# Reviewing a nanobody against a Hadarchaeia nuclease domain

A phenylalanine on a beta strand, with a loop histidine close by, marked the centre of this binding site. The target was the Phage-Barnase-EndoU-ColicinE5/D-RelE like nuclease 3 domain-containing protein from Candidatus Hadarchaeia, possibly represented by just one domain.

Target sequence: MILLGASKFPRYKEPPLKTWAGDLKSIKSVFGKDVVLDSSTVKQILRGHPEMAKLRDLKESISLAVACPDFVFRGRYGENIAARKIEAGAFEGRWMMVPYEEGGRVKTAFIVSSVENIKKVVLWKR

Starting nanobody (VHH, 119 residues): QLQLVETGGGLVKPGGSLRLSCVVSGFTDDDYFMAWVRQAPGKELEWVSSIFGGLDSTYYEDSVKGRFTISTDNAKNTLYLQMSSLKPEDTAVYYCARKAITKARYEYWGQGTQVTVSS

All structures and binding effects here were computed, not measured, and may be mistaken. Numbering is sequential along each chain and follows no antibody scheme.

In the starting model, that central pair, target Phe110 and His49, met residues from all three of the binder's CDR loops. CDR2 also lay along target Ile111 to Ser113, while CDR1 aspartates reached target Arg76, Tyr77 and Lys120. Each variant was made from, and compared with, the best design so far, called the reference.

## 1. Gly53 to Pro and Arg105 to Glu

With Gly53 to Pro in CDR2 and Arg105 to Glu in CDR3, predicted binding was greatly improved. Binder Arg105 had held a positive charge near target Arg47, whereas the glutamate rested against target Gln44. Position 53 had no stable contact before or after. Relief of charge repulsion was a plausible cause, although proline may also have stiffened CDR2, and the two were never separated. Both substitutions were carried forward.

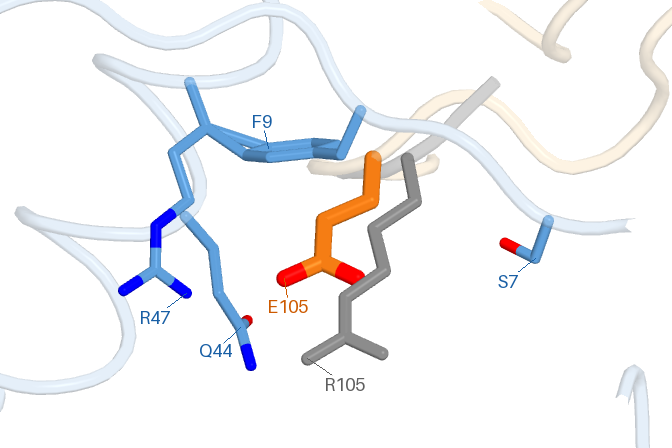
Arg105 to Glu, with the old side chain gray, the new one orange, and target Ser7, Phe9, Gln44 and Arg47 blue. Only one of the repeated predictions is pictured each time, with dashes for its possible hydrogen bonds; a bond that most other predictions lack is treated as absent in the text.

## 2. Lys103 to Val

The variant with Lys103 to Val in CDR3 was expected to be a stronger binder and became the reference. The lysine's backbone had formed a hydrogen bond to target Thr108, which the valine only grazed. The contacts did not explain the gain.

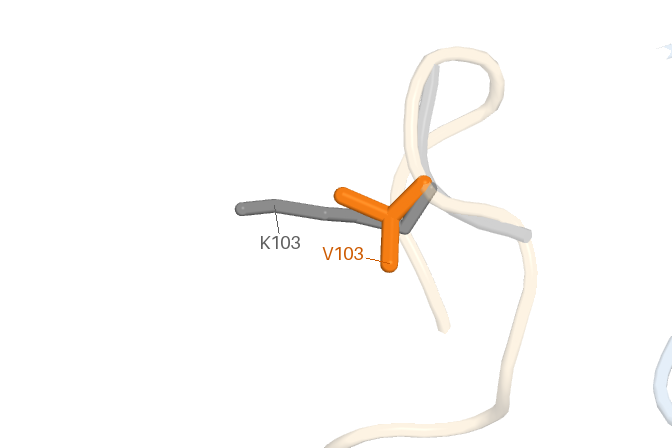
Lys103 to Val, with no target residue near enough to draw.

## 3. Phe33 to Trp and Ser57 to Thr

Phe33 to Trp in CDR1, together with Ser57 to Thr in CDR2, had a positive predicted effect. The tryptophan covered target His49 and Phe110, as the smaller ring had. The threonine preserved serine's packing on target Val112 and its hydrogen bond to the Ser113 backbone, and also bonded to the Ser113 side chain. Either the broader ring or the added bond could have helped, and both substitutions entered the reference.

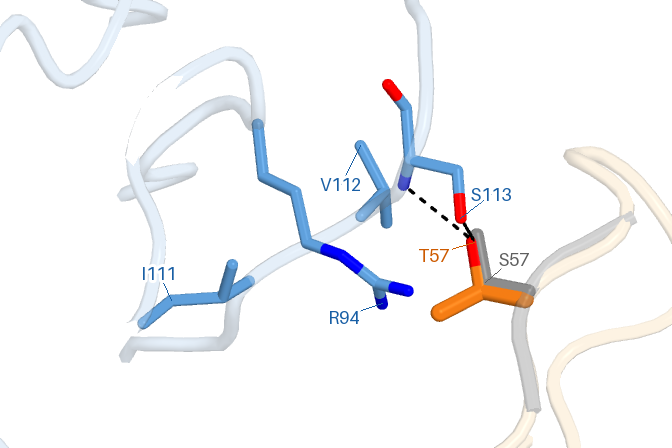
Ser57 to Thr beside target Arg94, Ile111, Val112 and Ser113.

## 4. Trp33 to Val

Changing Trp33 to Val in CDR1 sharply reduced predicted binding. Valine lost target Phe110 and scarcely reached His49. Binder Phe52 exchanged its contact with target Val112 for one with His49, and binder Leu55 left target Ile118. A short branched side chain apparently could not fill the space of an aromatic ring, and Trp33 stayed.

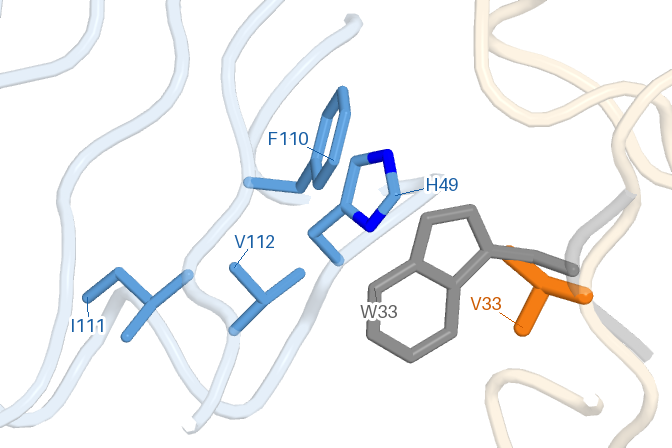
Trp33 to Val with target His49, Phe110, Ile111 and Val112.

## 5. Thr57 to Phe and Ile101 to Val

Thr57 to Phe in CDR2 and Ile101 to Val in CDR3 were expected to give a much weaker binder. The variant could not be placed reliably on the target. In the reference, Thr57 bonded to target Ser113 and Ile101 leaned on target Phe110. A bulky ring without a hydroxyl may have fitted poorly, or the shorter valine may have loosened the central packing. Neither was kept.

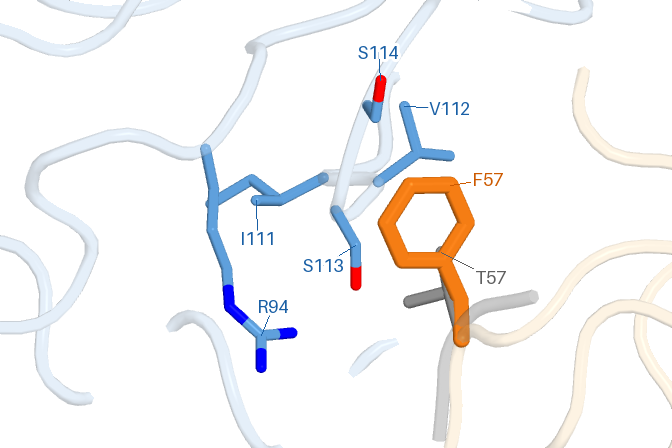
Thr57 to Phe, laid onto the reference pose, with target Arg94 and Ile111 through Ser114.

## 6. Asp31 to Trp and Trp33 to Ser

The predicted effect of Asp31 to Trp and Trp33 to Ser, both in CDR1, was strongly negative. Position 31 traded a salt bridge with target Lys120 for packing against Met97, Phe110, Ile118 and Lys120, while binder Ser33 made no lasting contact. The new tryptophan seemed unable to make up for the lost ring and charge pair, even though it reached target Phe110. The reference stood.

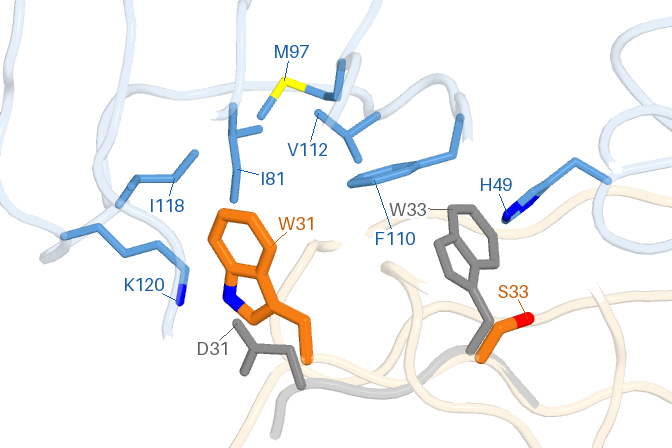
Asp31 to Trp and Trp33 to Ser among target His49, Met97, Phe110, Ile118 and Lys120.

## 7. Asp29 to Trp and Asp56 to Gln

After Asp29 to Trp in CDR1 and Asp56 to Gln in CDR2, predicted binding was greatly reduced. Asp29 had formed a salt bridge with target Arg76, and Asp56 had only brushed target Ser113. Neither replacement held a contact, the binder shifted, and its Asp30 also lost a bridge to Arg76. Loss of this charge pairing was a likely contributor, though it was not isolated. Both substitutions were dropped.

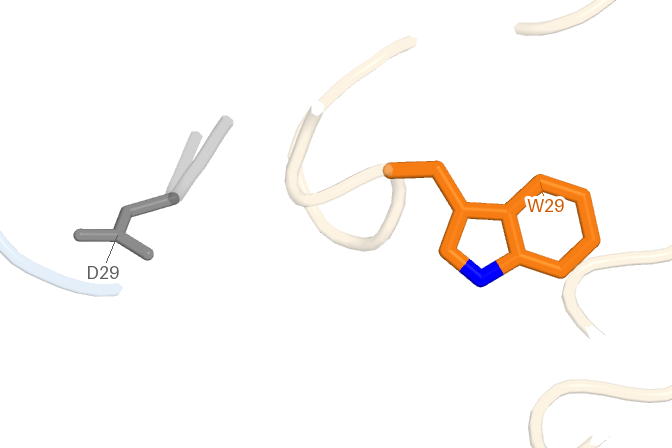
Asp29 to Trp, with the old binder laid onto the new pose and no target residue within drawing range.

## 8. Asp56 to Asn and Val103 to Gly

Asp56 to Asn in CDR2, paired with Val103 to Gly in CDR3, reduced predicted binding and was not retained. Both positions remained at the fringe of the interface, but binder Ala104 lost its packing against target Gln44 and Ile45. Glycine may have made CDR3 too flexible to seat its neighbour, although the charge removed at position 56 could also have mattered.

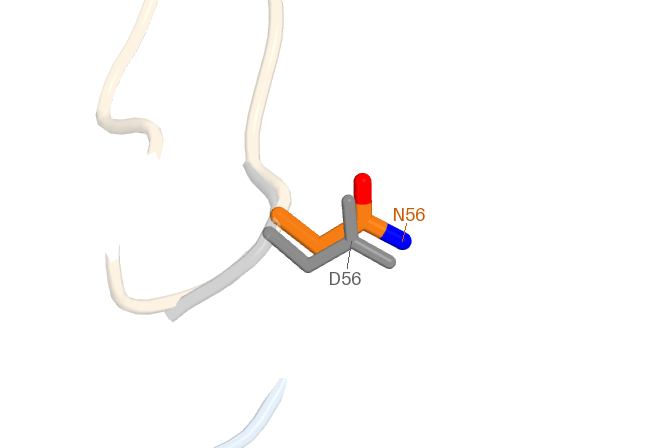
Asp56 to Asn, with no target residue close enough to show.

## 9. Thr102 to Leu

A weaker binder was expected from Thr102 to Leu in CDR3. Threonine had touched target Glu79, and leucine added Tyr77 and Pro99. Elsewhere, however, binder Asp30 lost its salt bridge to target Arg76, and binder Ala104 left target Ile45. The larger side chain may have gained local packing at the expense of the surrounding fit, and Thr102 remained.

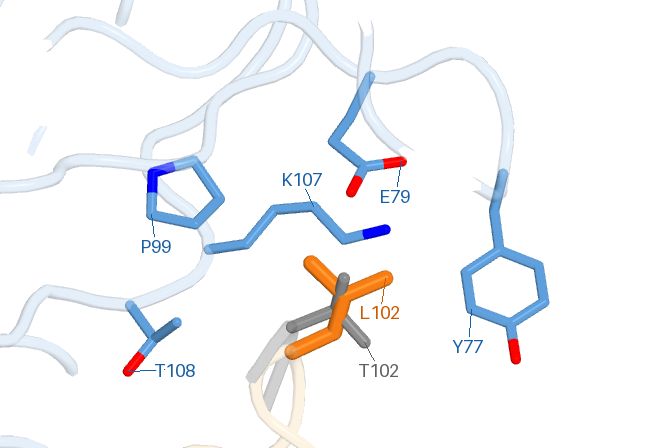
Thr102 to Leu with target Tyr77, Glu79, Pro99, Lys107 and Thr108.

## 10. Val103 to Leu and Tyr106 to Leu

Val103 to Leu and Tyr106 to Leu, both in CDR3, had a large negative predicted effect and were discarded. No dependable model of the complex emerged. In the reference, Tyr106 lay against target Gly48, while Val103 hardly met the target. A flat ring can sit closely over glycine's exposed backbone, which leucine may have failed to do, but either substitution could have been responsible.

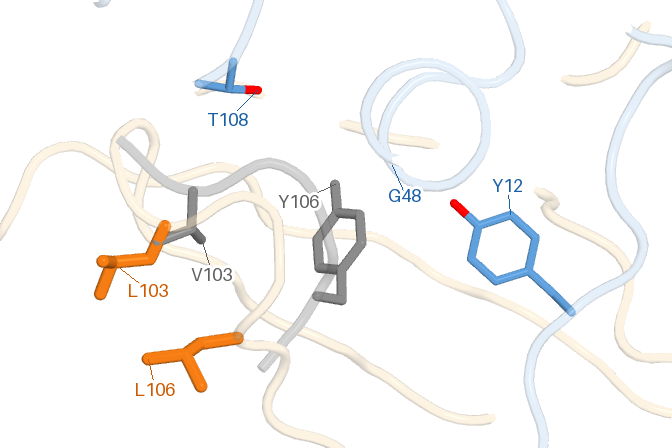
Tyr106 to Leu and Val103 to Leu, laid onto the reference pose, with target Tyr12, Gly48 and Thr108.

## 11. Lys99 to Asp and Glu105 to Asp

Combining Lys99 to Asp and Glu105 to Asp in CDR3 left predicted binding much reduced. Lys99 had packed against target His49 and hydrogen-bonded to it, and aspartate did neither. Glu105, which in this reference formed a salt bridge with target Arg47, gave way to a residue that merely skimmed target Gln44. The pose also moved. Both aspartates were probably too short, and one reversed a charge as well. The reference was retained.

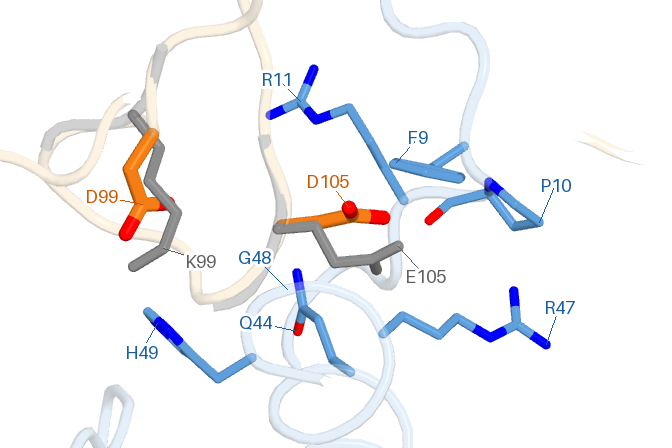
Glu105 to Asp and Lys99 to Asp near target Gln44, Arg47, Gly48 and His49.

## 12. Thr57 to Ile and Val103 to Ser

The variant carrying Thr57 to Ile in CDR2 and Val103 to Ser in CDR3 was expected to be a far weaker binder and was set aside. Its position on the target was too uncertain to yield contacts. Isoleucine kept threonine's branching but lacked a hydroxyl to offer target Ser113, which may have mattered. An effect of serine on the shape of CDR3 could not be excluded.

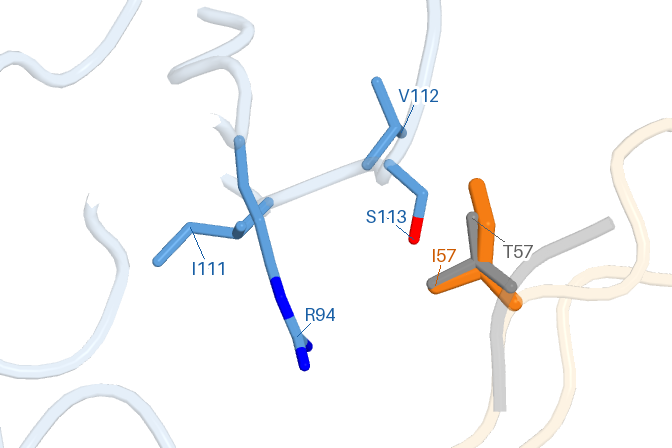
Thr57 to Ile alongside target Arg94, Ile111, Val112 and Ser113.

## 13. Trp33 to Phe and Val103 to Arg

For Trp33 to Phe in CDR1 with Val103 to Arg in CDR3, the predicted effect was negative. Phenylalanine still covered target His49 and Phe110, and arginine, like valine, only grazed target Thr108. Binder Ala104 lost target Ile45. The variant restored the smaller ring and a long cationic residue, both features of earlier designs, and either might have explained the decline. Neither went forward.

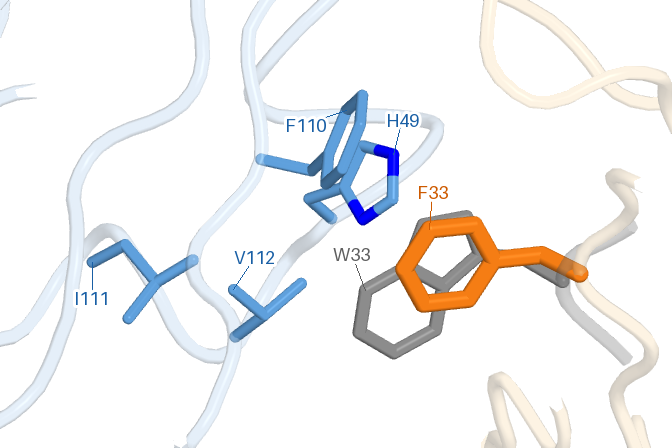
Trp33 to Phe with target His49, Phe110, Ile111 and Val112.

## 14. Tyr59 to Arg

On its own, Tyr59 to Arg in CDR2 greatly reduced predicted binding. The tyrosine had nestled among target Glu51, Phe91, Arg94 and Ile111, with hydrogen bonds to Arg94 and the Ile111 backbone. With arginine, no trustworthy binding arrangement was found. It probably could not reproduce the ring's fit and would have brought positive charge close to target Arg94. Tyr59 was kept.

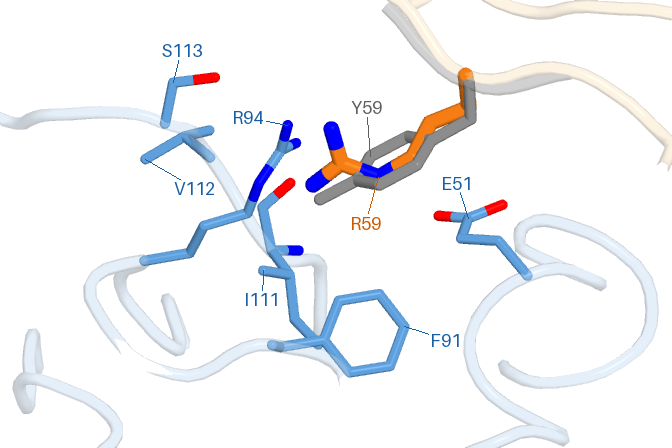
Tyr59 to Arg, laid onto the reference pose, with target Glu51, Phe91, Arg94 and Ile111.

## 15. Asp30 to Glu and Tyr59 to Trp

Asp30 to Glu in CDR1 and Tyr59 to Trp in CDR2 produced a strongly negative predicted effect. Glutamate lost aspartate's salt bridge to target Arg76 and hydrogen bond to Tyr77. The binder moved, leaving the tryptophan outside the tyrosine's pocket and in faint contact with target His49. Preserving charge and aromatic character was not enough, perhaps because one or both side chains were too large. The reference did not change.

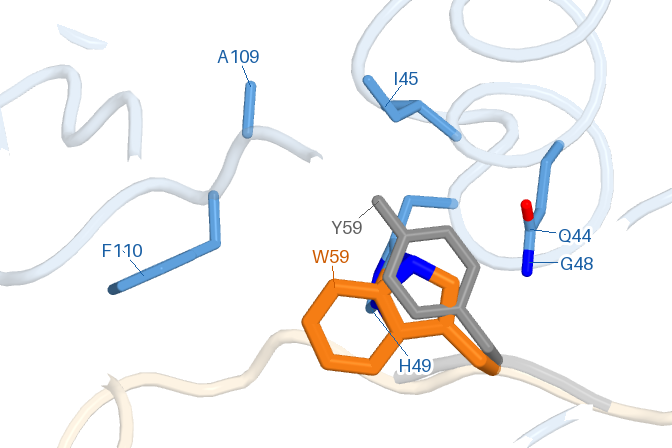
Tyr59 to Trp, with the old binder laid onto the new pose, near target Gln44, Ile45, His49 and Phe110.

## 16. Trp33 to Ser and Phe52 to Trp

With Trp33 to Ser in CDR1 and Phe52 to Trp in CDR2, a much weaker binder was expected. Ser33 had no stable partner, and Trp52 took up target His49 and Phe110 in place of Phe110 and Val112. Binder Lys99 lost its packing on target His49, as did binder Tyr59 on target Arg94. A nearby tryptophan again seemed unable to stand in for the ring at position 33, and the pair was dropped.

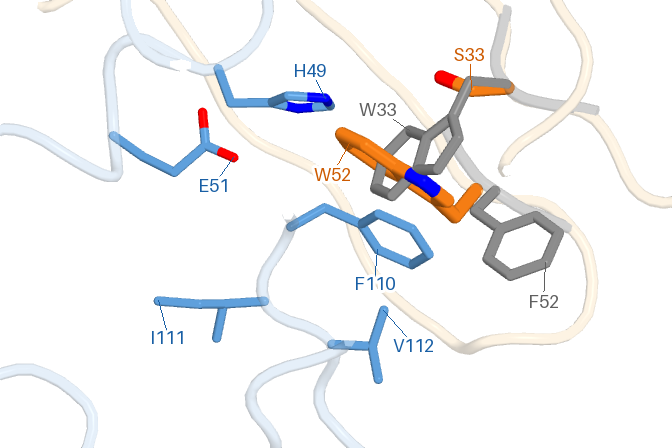
Phe52 to Trp and Trp33 to Ser with target His49, Glu51, Phe110, Ile111 and Val112.

## 17. Tyr59 to Arg and Glu105 to Tyr

Tyr59 to Arg in CDR2 plus Glu105 to Tyr in CDR3 severely reduced predicted binding, and neither was adopted. The complex could not be modelled with confidence. Tyrosine at position 105 removed the charge that had paired with target Arg47, but Arg59 alone had already caused a large loss, so the cost of the second substitution remained unknown.

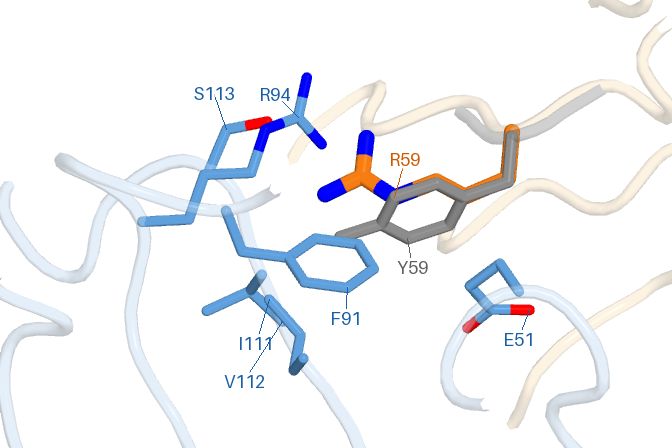
Tyr59 to Arg, placed on the reference pose, among target Glu51, Phe91, Arg94 and Ile111.

## 18. Glu107 to Ser

Glu107 to Ser in CDR3 left predicted binding essentially unchanged. The glutamate had only brushed target Gly5 and Ser7, and the serine made no persistent contact, suggesting that little was at stake there. The reference kept Glu107.

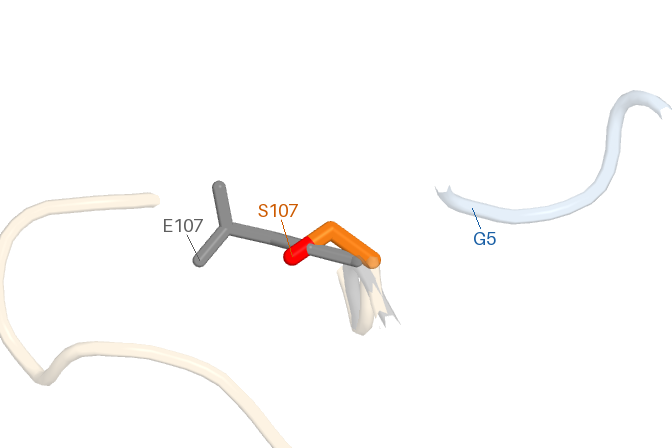
Glu107 to Ser near target Gly5.

## The best design and what the target favored

Variant 3 was the best overall, carrying Phe33 to Trp, Gly53 to Pro, Ser57 to Thr, Lys103 to Val and Arg105 to Glu. It was expected to be a far stronger binder than the starting nanobody, and its interface was modelled with confidence.

Final sequence: QLQLVETGGGLVKPGGSLRLSCVVSGFTDDDYWMAWVRQAPGKELEWVSSIFPGLDTTYYEDSVKGRFTISTDNAKNTLYLQMSSLKPEDTAVYYCARKAITVAEYEYWGQGTQVTVSS

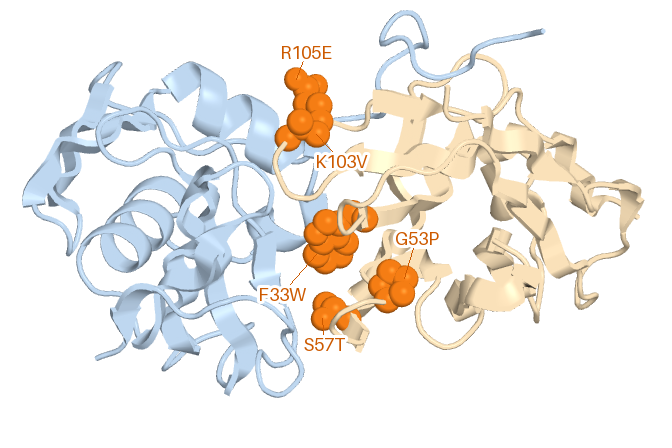
The whole final complex, with the target pale blue, the binder pale orange and the side chains that differ from the start as orange spheres.

The predictions most clearly favored two binder aromatics: a large ring at position 33 over target His49 and Phe110, and tyrosine at 59 in the pocket by target Arg94 and Ile111. Single substitutions also favored valine over lysine at 103 and threonine over leucine at 102.

Paired substitutions gave less certain support to a small hydroxyl side chain at 57 for target Ser113, lysine at 99 for His49, tyrosine at 106 for Gly48, glutamate at 105 for Arg47, and aspartates at 29 to 31 for Arg76 and Lys120. Binder Phe52, Leu55 and Ile101 completed the modelled hydrophobic cover of target Phe110, Val112 and Ile118.

The predictions disfavored small residues at 33 and arginine at 59, and more tentatively nonpolar bulk at 57, positive charge at 105 and loss of the CDR1 aspartates. They favored keeping the aromatic centre and its surrounding charge pairs intact over adding packing that disturbed them.